A nanobody against a Bacteroides F5/8 type C domain

The starting design was a 118-residue nanobody, modelled against a domain sequence from a Bacteroides F5/8 type C domain-containing protein. Nothing was tested at the bench: the structures and all effects on binding were a model's predictions.

Target sequence: MLVDGLQGDDNYRSGRYIGLYGQNFDAIIDLQETKEISSVSLGTYLVPGDYIFGLTGLEIYGSNDGSAYSKIASKTIPVLEKGSKNNVLKRDTVSFGKTKARYVRIIGKNTPVLPKWHPGAGKRTYLFLDEITID

Starting nanobody: QVQLQESGGGLVQAGGSLRLSCAASGTIDGPNLMGWYRQAPGKEREFVATITRGGNPIYADSVKGRFTISRDNAKNTVYLQMNSLKPEDTAVYYCAVLLFRRLGDRYWGQGTQVTVSS

This is the structural model for those sequences.
């Protein structure tokens, strides 16, 4: 579980990256006080040749007391298709109406296995996430 | 425990070329990214390019077609060939290594200055 504080002009900006193997991302971020938020963004690496696949979904939950969480938003992200893009670092962003929260739980659903079109089909994927922001 | 040393920066006229090198000390196992970021005065550090151990590059849009990243895994060294340089490419260029770990910070080099004059 990752907890980090406010940085720069954002309500929250992580200075770190997260590497996961065959797992979803699931972290709670403590904003240190109740703040109005309207988006969550994550940098995601897509490098299919190195088994690095991105997210297939994002779910955002908020809480003011750290124990009672309500769903704020979710987004489905299409599974990477054969030949769709060259290697890329992209931002996956979920925008939502202004919401008050101190604790923000972010669930990033991985691509659990390499898709059938991939030479390594069925093997676990790597998920590289870079710089989480909450605005 | 990865230490990085950049080289190859300098002063060049617009339209010119430079080649940056960054040697890493230590063994890098598993999935990883080596790459380059840059920081101009008064601005945040920004992504330029990365390359995986398998040789698969990612470029920022602002440098695609002009910059080429490569790596020599035997020497633990990453290179950035910068062609068609513009004054807006002026910055301190930092080498970075991202090792695949559950939670990590980038390993950073000390930086090398690139100055592109008109």
């Amino acid at each position: 579980m990752l907890v980090d504080g406010l940085q720069g002009d954002d309500n929250y900006r992580s200075g770190r990256y997260i590497g996961l193997y065959g797992q979803n991302f699931d972290a709670i971020i403590d904003l240190q006080e109740t703040k109005e938020i309207s988006s969550v963004s994550l940098g995601t690496y897509l490098v299919p040749g190195d088994y690095i696949f991105g997210l297939t979904g994002l779910e955002i939950y908020g809480s003011n007391d750290g124990s009672a969480y309500s769903k704020i938003a979710s987004k489905t992200i299409p599974v990477l298709e054969k030949g769709s893009k060259n290697n890329v670092l992209k931002r996956d962003t979920v925008s939502f109406g202004k919401t008050k929260a101190r604790y923000v739980r972010i669930i990033g659903k991985n691509t659990p296995v390499l898709p059938k079109w991939h030479p390594g089909a069925g093997k676990r994927t790597y998920l590289f996430l870079d710089e989480i922001t909450i605005d | 425990q990865v230490q990085l040393q950049e080289s190859g920066g300098g002063l060049v006229q617009a339209g010119g070329s430079l080649r940056l090198s960054c040697a890493a000390s230590g063994t890098i196992d598993g999935p990883n990214l080596m790459g380059w970021y840059r920081q101009a005065p008064g601005k945040e550090r920004e992504f330029v390019a990365t390359i995986t151990r398998g040789g698969n590059p990612i470029y920022a849009d602002s440098v695609k077609g002009r910059f080429t990243i490569s790596r020599d895994n035997a020497k633990n060294t990453v290179y950035l060939q910068m062609n068609s340089l513009k004054p807006e490419d002026t910055a301190v260029y930092y080498c970075a290594v991202l090792l695949f770990r559950r939670l990590g910070d980038r390993y950073w080099g000390q930086g090398t200055q690139v100055t592109v004059s008109s």

With each chain numbered sequentially rather than by an antibody scheme, the nanobody's CDR3 ran along the target's Tyr17 to Tyr21 segment, making backbone hydrogen bonds with Tyr17 and Gly19. Its Phe100 lay against the target's Leu20, Tyr21, Tyr126 and Phe128, with CDR1 alongside. CDR2 covered the target's Val47 and hydrogen-bonded to Asp50, while binder Glu44 and Arg106 formed salt bridges with target Arg13 and Asp130, respectively. Each variant was built on, and compared with, the best design so far, called the parent.

1. The first variant, N56D, L98K, R102G and G104S, was far inferior by the score. It had no reliable pose, so only the old contacts offered clues. Binder Asn56 had hydrogen-bonded to target Asp50, which an aspartate could repel, and lysine put a charge where Leu98 had rested on target Tyr17.

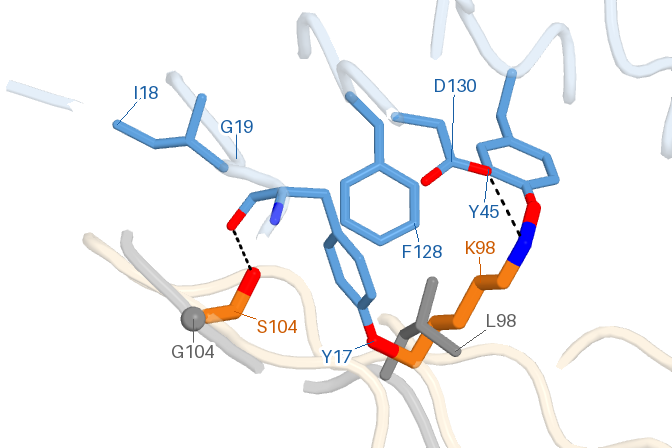
L98K and G104S near target Tyr17, Tyr45 and Phe128, with old side chains in gray, new ones in orange and target residues in blue. These views use one predicted model apiece and draw its polar contacts as dashes; only those that persist from model to model count as bonds in the text.

2. Together, L33I, F100G, G104R and D105E were computed to be highly unfavorable. The model could not place this variant with certainty. Glycine removed the ring that had touched five target residues, and arginine added bulk beside target Tyr17; either might have been costly.

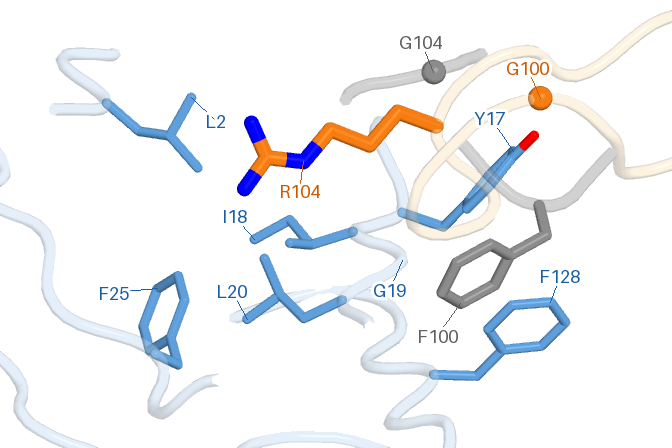
G104R and F100G, overlaid on the parent's pose, near target Tyr17, Gly19, Leu20 and Phe128.

3. R101N alone was inferior by the score, and its pose was uncertain. Binder Arg101 had bonded to target Gly19 through its backbone, which asparagine shares, so the contacts did not explain the loss.

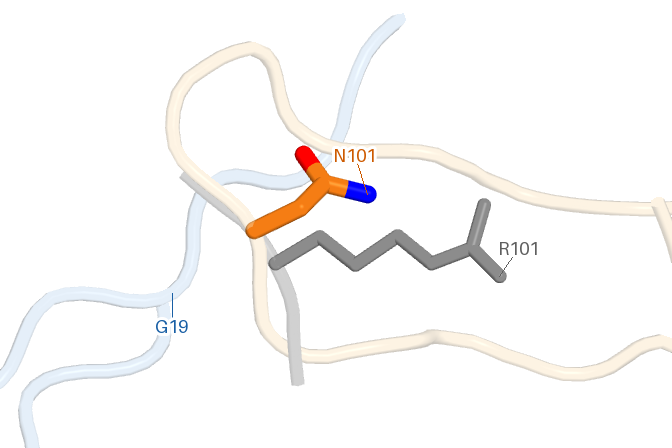
R101N beside target Gly19.

4. P31V with R106H was computed to be about neutral. Binder Val31 added target Ile52 and Phe128 to proline's contact with Tyr126. His106 traded the salt bridge to target Asp130 for a hydrogen bond to the Gly15 backbone and contact with Arg16 and Tyr17. Binder Gly104 lost its bond to target Tyr17, and Ile58 its contact with target Leu89. Gains and losses may have cancelled.

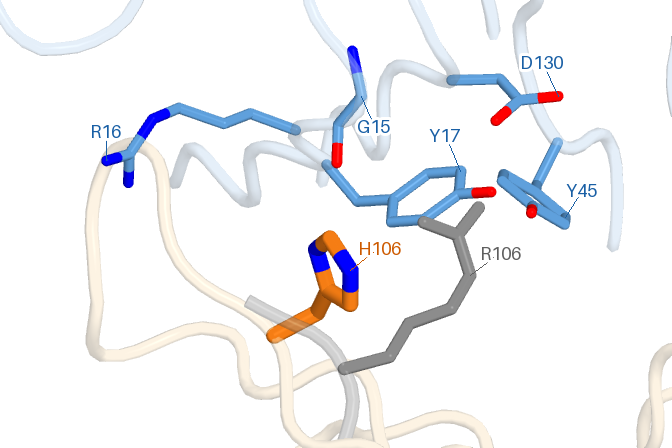
R106H among target Gly15, Arg16, Tyr17 and Asp130.

5. The pair P31I and G104I proved far inferior by the score. No dependable pose emerged. Binder Gly104 had made a backbone bond with target Tyr17, and a branched side chain may have restricted the loop there, though the substitution at 31 could also have contributed.

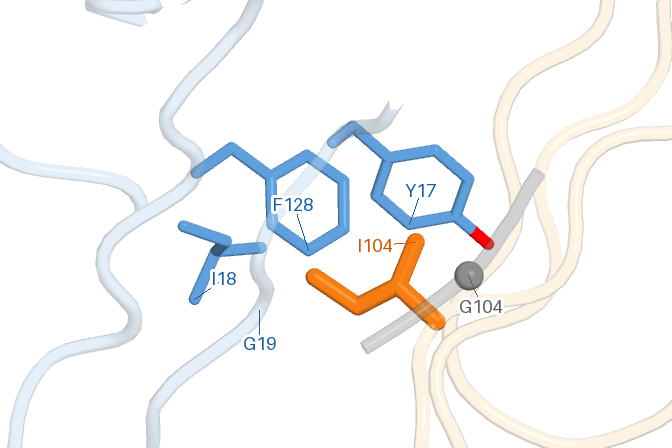
G104I, superimposed on the parent's pose, near target Tyr17, Ile18, Gly19 and Phe128.

6. A strongly unfavorable result was computed for I58M, L99N, L103Y and D105E. The binding mode was left unresolved. Binder Ile58 had fitted against the target's Tyr45, Val47 and Asn87 to Leu89, a patch that flexible methionine might fill less well, but CDR3 had changed in three places too.

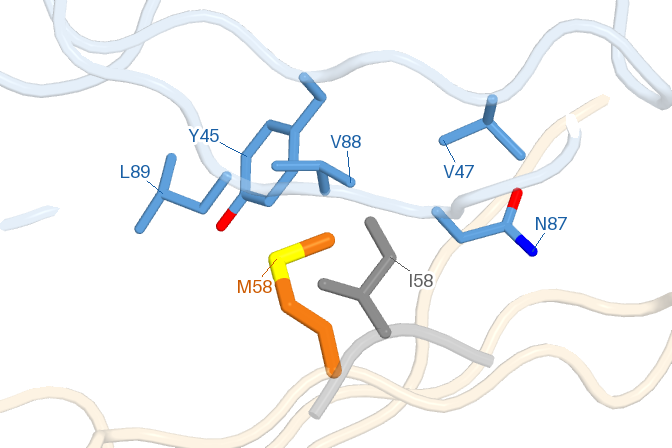
I58M against target Tyr45, Val47, Asn87, Val88 and Leu89.

7. L99I with F100L was superior by the score and became the parent. The backbone hydrogen bond from binder position 99 moved from target Tyr17 to Gly19. Leu100 kept the contacts with target Gly19, Leu20, Tyr126 and Phe128, though not Tyr21 in this model. Binder Leu103 gained target Ile18, while Ile58 lost target Leu89. A smaller hydrophobic side chain may have let CDR3 settle better, but neither substitution was tried alone.

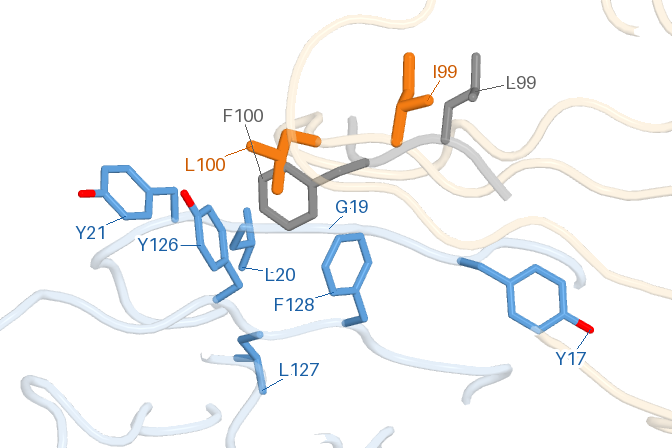
F100L and L99I near target Tyr17, Gly19, Leu20, Tyr126 and Phe128.

8. The combination T50N, L100F, L103P and R106S was computed to be very unfavorable. Its placement was unreliable. Proline, which constrains the backbone, replaced the leucine touching target Ile18, and serine was probably too short to keep Arg106's contacts with target Tyr17 and Tyr45. Phenylalanine at 100 had been compatible with the starting pose, so it was unlikely to be the whole cause.

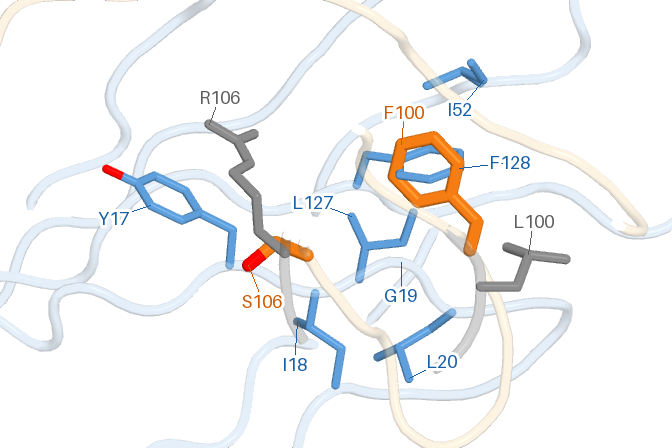
L100F and R106S, overlaid on the parent's pose, near target Tyr17, Gly19, Leu20 and Phe128.

9. P31M on its own was computed to be favorable, and it was carried forward. Proline had touched only target Tyr126 and Phe128 in this parent; methionine kept both and reached Asp50 and Ile52. Its long, pliable side chain probably suited a largely hydrophobic patch that proline could only partly cover.

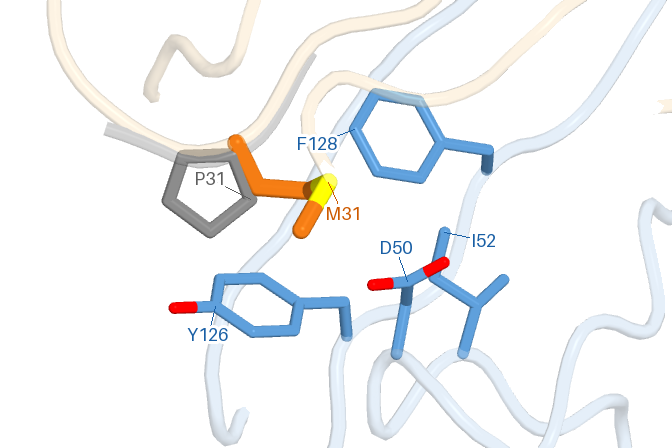
P31M among target Asp50, Ile52, Tyr126 and Phe128.

10. With L33Y and L100I, the variant was far inferior by the score. The model found no convincing pose. Both binder leucines had touched target Phe128. Tyrosine added bulk and a hydroxyl, while isoleucine moved the branch toward the backbone, and either could have spoiled a close fit.

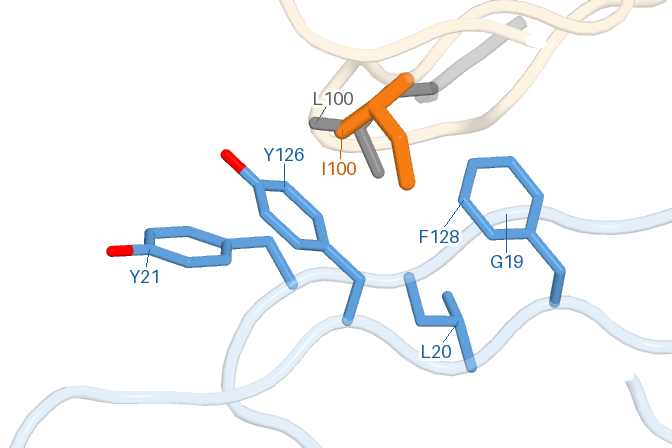
L100I near target Gly19, Leu20, Tyr21, Tyr126 and Phe128.

11. The single substitution N56L was computed to be unfavorable. Binder Leu56 touched target Val47, Gly49 and Asp50, but asparagine's hydrogen bond to Asp50 was gone and the pose shifted. The target's carboxylate apparently needed a polar partner more than extra hydrophobic contact.

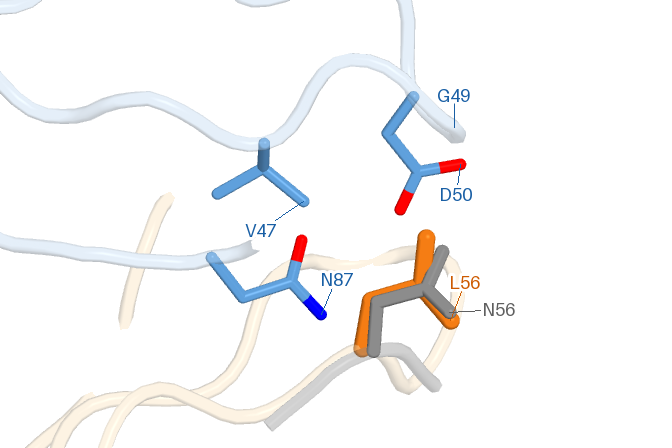
N56L beside target Val47, Gly49 and Asp50.

12. T50H left the score essentially level, and the parent was retained. Binder Thr50 had only grazed target Tyr45, whereas histidine lay against it and formed a hydrogen bond. The added contact brought no clear predicted benefit.

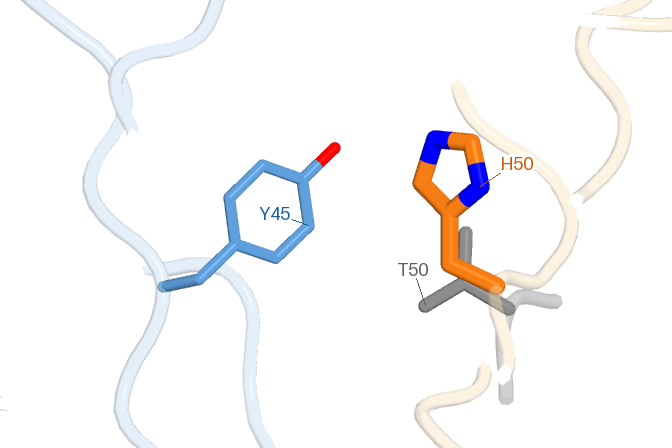
T50H beside target Tyr45.

13. L33W, I58S, L103A and D105W made a variant far inferior by the score. It could not be positioned reliably. Tryptophan may have crowded target Tyr45 and Phe128 at binder position 33, and it removed Asp105's salt bridge with target Arg16. The other two substitutions cut back side chains that had covered target Val47 and Ile18.

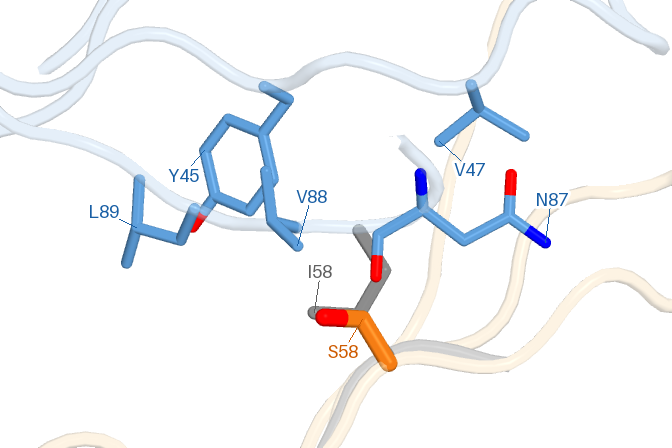
I58S, superimposed on the parent's pose, near target Tyr45, Val47, Asn87, Val88 and Leu89.

14. For M31I, P57A, G104I and D105E, the computed effect was highly unfavorable. Binder Ile31 lost target Asp50 and Ile52, and Glu105 did not keep the salt bridge to target Arg16. Ile104 pressed against the target's Tyr17 to Gly19 and Phe128, while binder Arg101 lost its backbone bond with Gly19. New contacts, including a backbone bond from Ala57 to target Asn87, did not compensate.

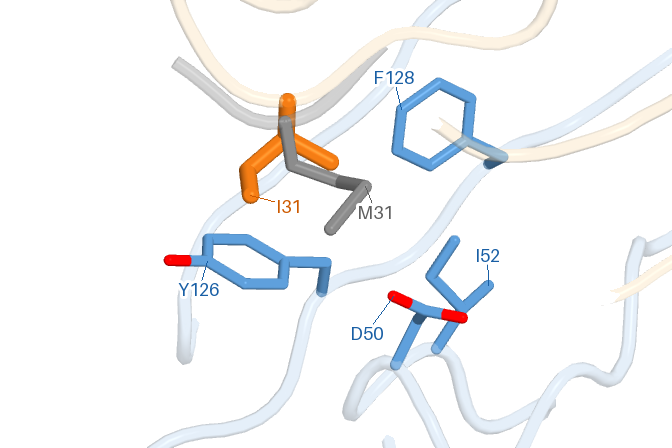
M31I among target Asp50, Ile52, Tyr126 and Phe128.

15. M31I paired with G104V was also far inferior by the score. Binder Ile31 kept target Ile52 but fell short of Asp50. Val104 contacted the same residues as Ile104 had, and again Arg101 lost its bond with target Gly19. The repetition suggested that a branched side chain at 104 disturbed the backbone pairing, though both variants also carried M31I.

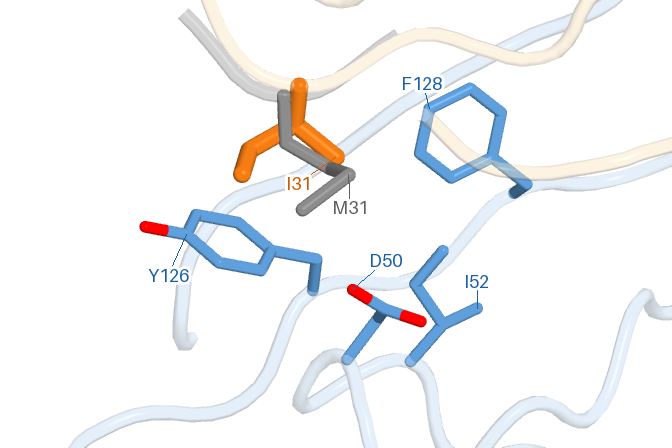
M31I with target Asp50, Ile52, Tyr126 and Phe128.

16. T50H, G55T, R101N and R106N were jointly computed to be favorable, and all four entered the parent. Binder Asn101 kept the backbone bond with target Gly19 and added a hydrogen bond to Gln23. Asn106 stayed against target Tyr17 without the Asp130 salt bridge, and binder Glu44 gained contact with target Arg13. His50 only brushed target Tyr45, and Thr55 had no persistent partner. No substitution could be credited alone, and since R101N had been unfavorable in an earlier parent, its effect probably depended on context.

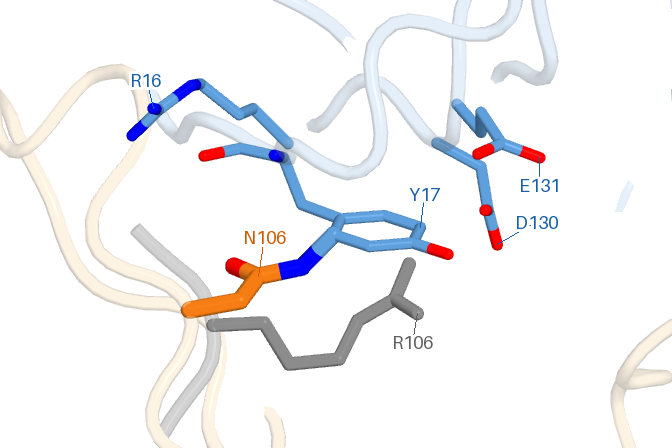
R106N near target Arg16, Tyr17, Asp130 and Glu131.

17. By the score, M31Y was far inferior. Tyrosine kept all of methionine's partners and even hydrogen-bonded to target Asp50. Elsewhere, however, binder Ile99 lost its backbone bond with target Gly19, Tyr37 its bond to target Asp130, and Leu98 its contact with target Tyr45. Binder Lys64 also came near target Lys85, a like charge. The rigid ring may have fitted only by displacing the rest of the interface.

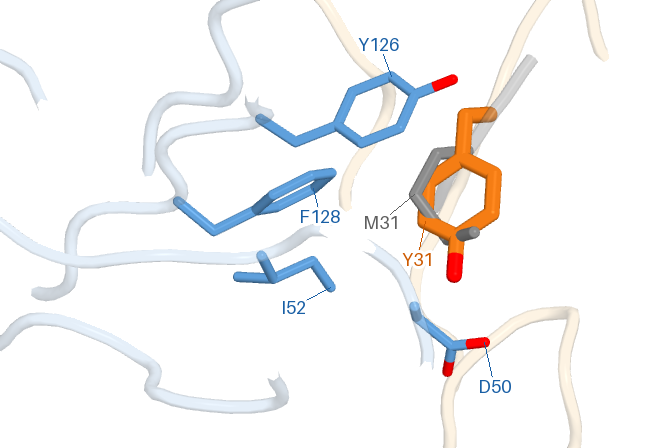
M31Y among target Asp50, Ile52, Tyr126 and Phe128.

18. M31I with the reversions H50T, N101R and N106R was computed to be strongly unfavorable. Binder Arg106 regained the salt bridge to target Asp130, but Ile31 missed target Asp50 and Arg101 lacked the bond to target Gln23. Binder Tyr37 lost target Tyr17 and Asp130, Ile99 lost its bond with target Gly19, and the two lysines again drew close. Restoring the salt bridge evidently did not offset these changes.

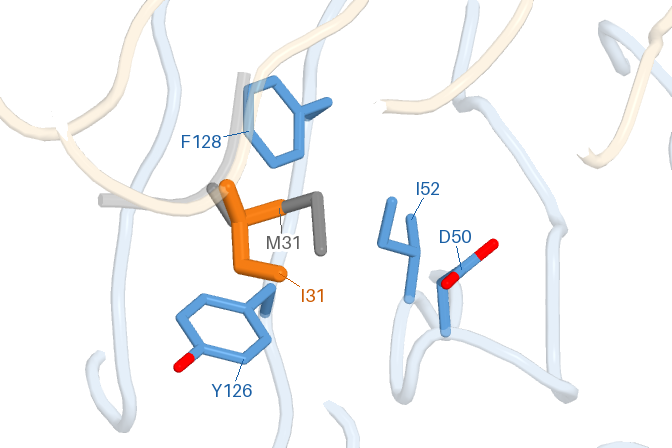
M31I beside target Asp50, Ile52, Tyr126 and Phe128.

The best design overall was variant 16, carrying P31M, T50H, G55T, L99I, F100L, R101N and R106N. It was far superior to the start by the score, and its interface was predicted with confidence.

Final nanobody: QVQLQESGGGLVQAGGSLRLSCAASGTIDGMNLMGWYRQAPGKEREFVAHITRGTNPIYADSVKGRFTISRDNAKNTVYLQMNSLKPEDTAVYYCAVLILNRLGDNYWGQGTQVTVSS

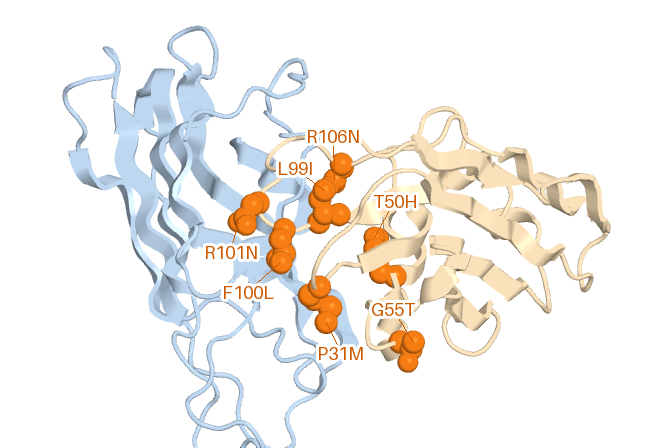
The final complex, with the target in pale blue, the binder in pale orange and side chains that differ from the start as orange spheres.

The predictions favored a binder whose CDR3 paired with the target's Gly19 backbone through positions 99 and 101. Around target Phe128 they favored moderately sized hydrophobic side chains: leucines at 33, 98 and 100, and a flexible methionine at 31 that also reached target Ile52 and Asp50. Target Asp50 was best met by polar partners, Thr52 and Asn56, with binder Ile58 covering target Val47 nearby. In the framework, Tyr37 bonded to target Tyr45 and Asp130, and Glu44 paired with target Arg13. Asparagines at 101 and 106 served well within the final combination, without a salt bridge to Asp130.

The predictions argued against tyrosine at 31 and leucine at 56. Less directly, because these came only in combinations, they argued against isoleucine at 31, large aromatics at 33 and replacing Gly104. Extra local contacts were not favored when they came with a loss of backbone bonds to the target's Gly19.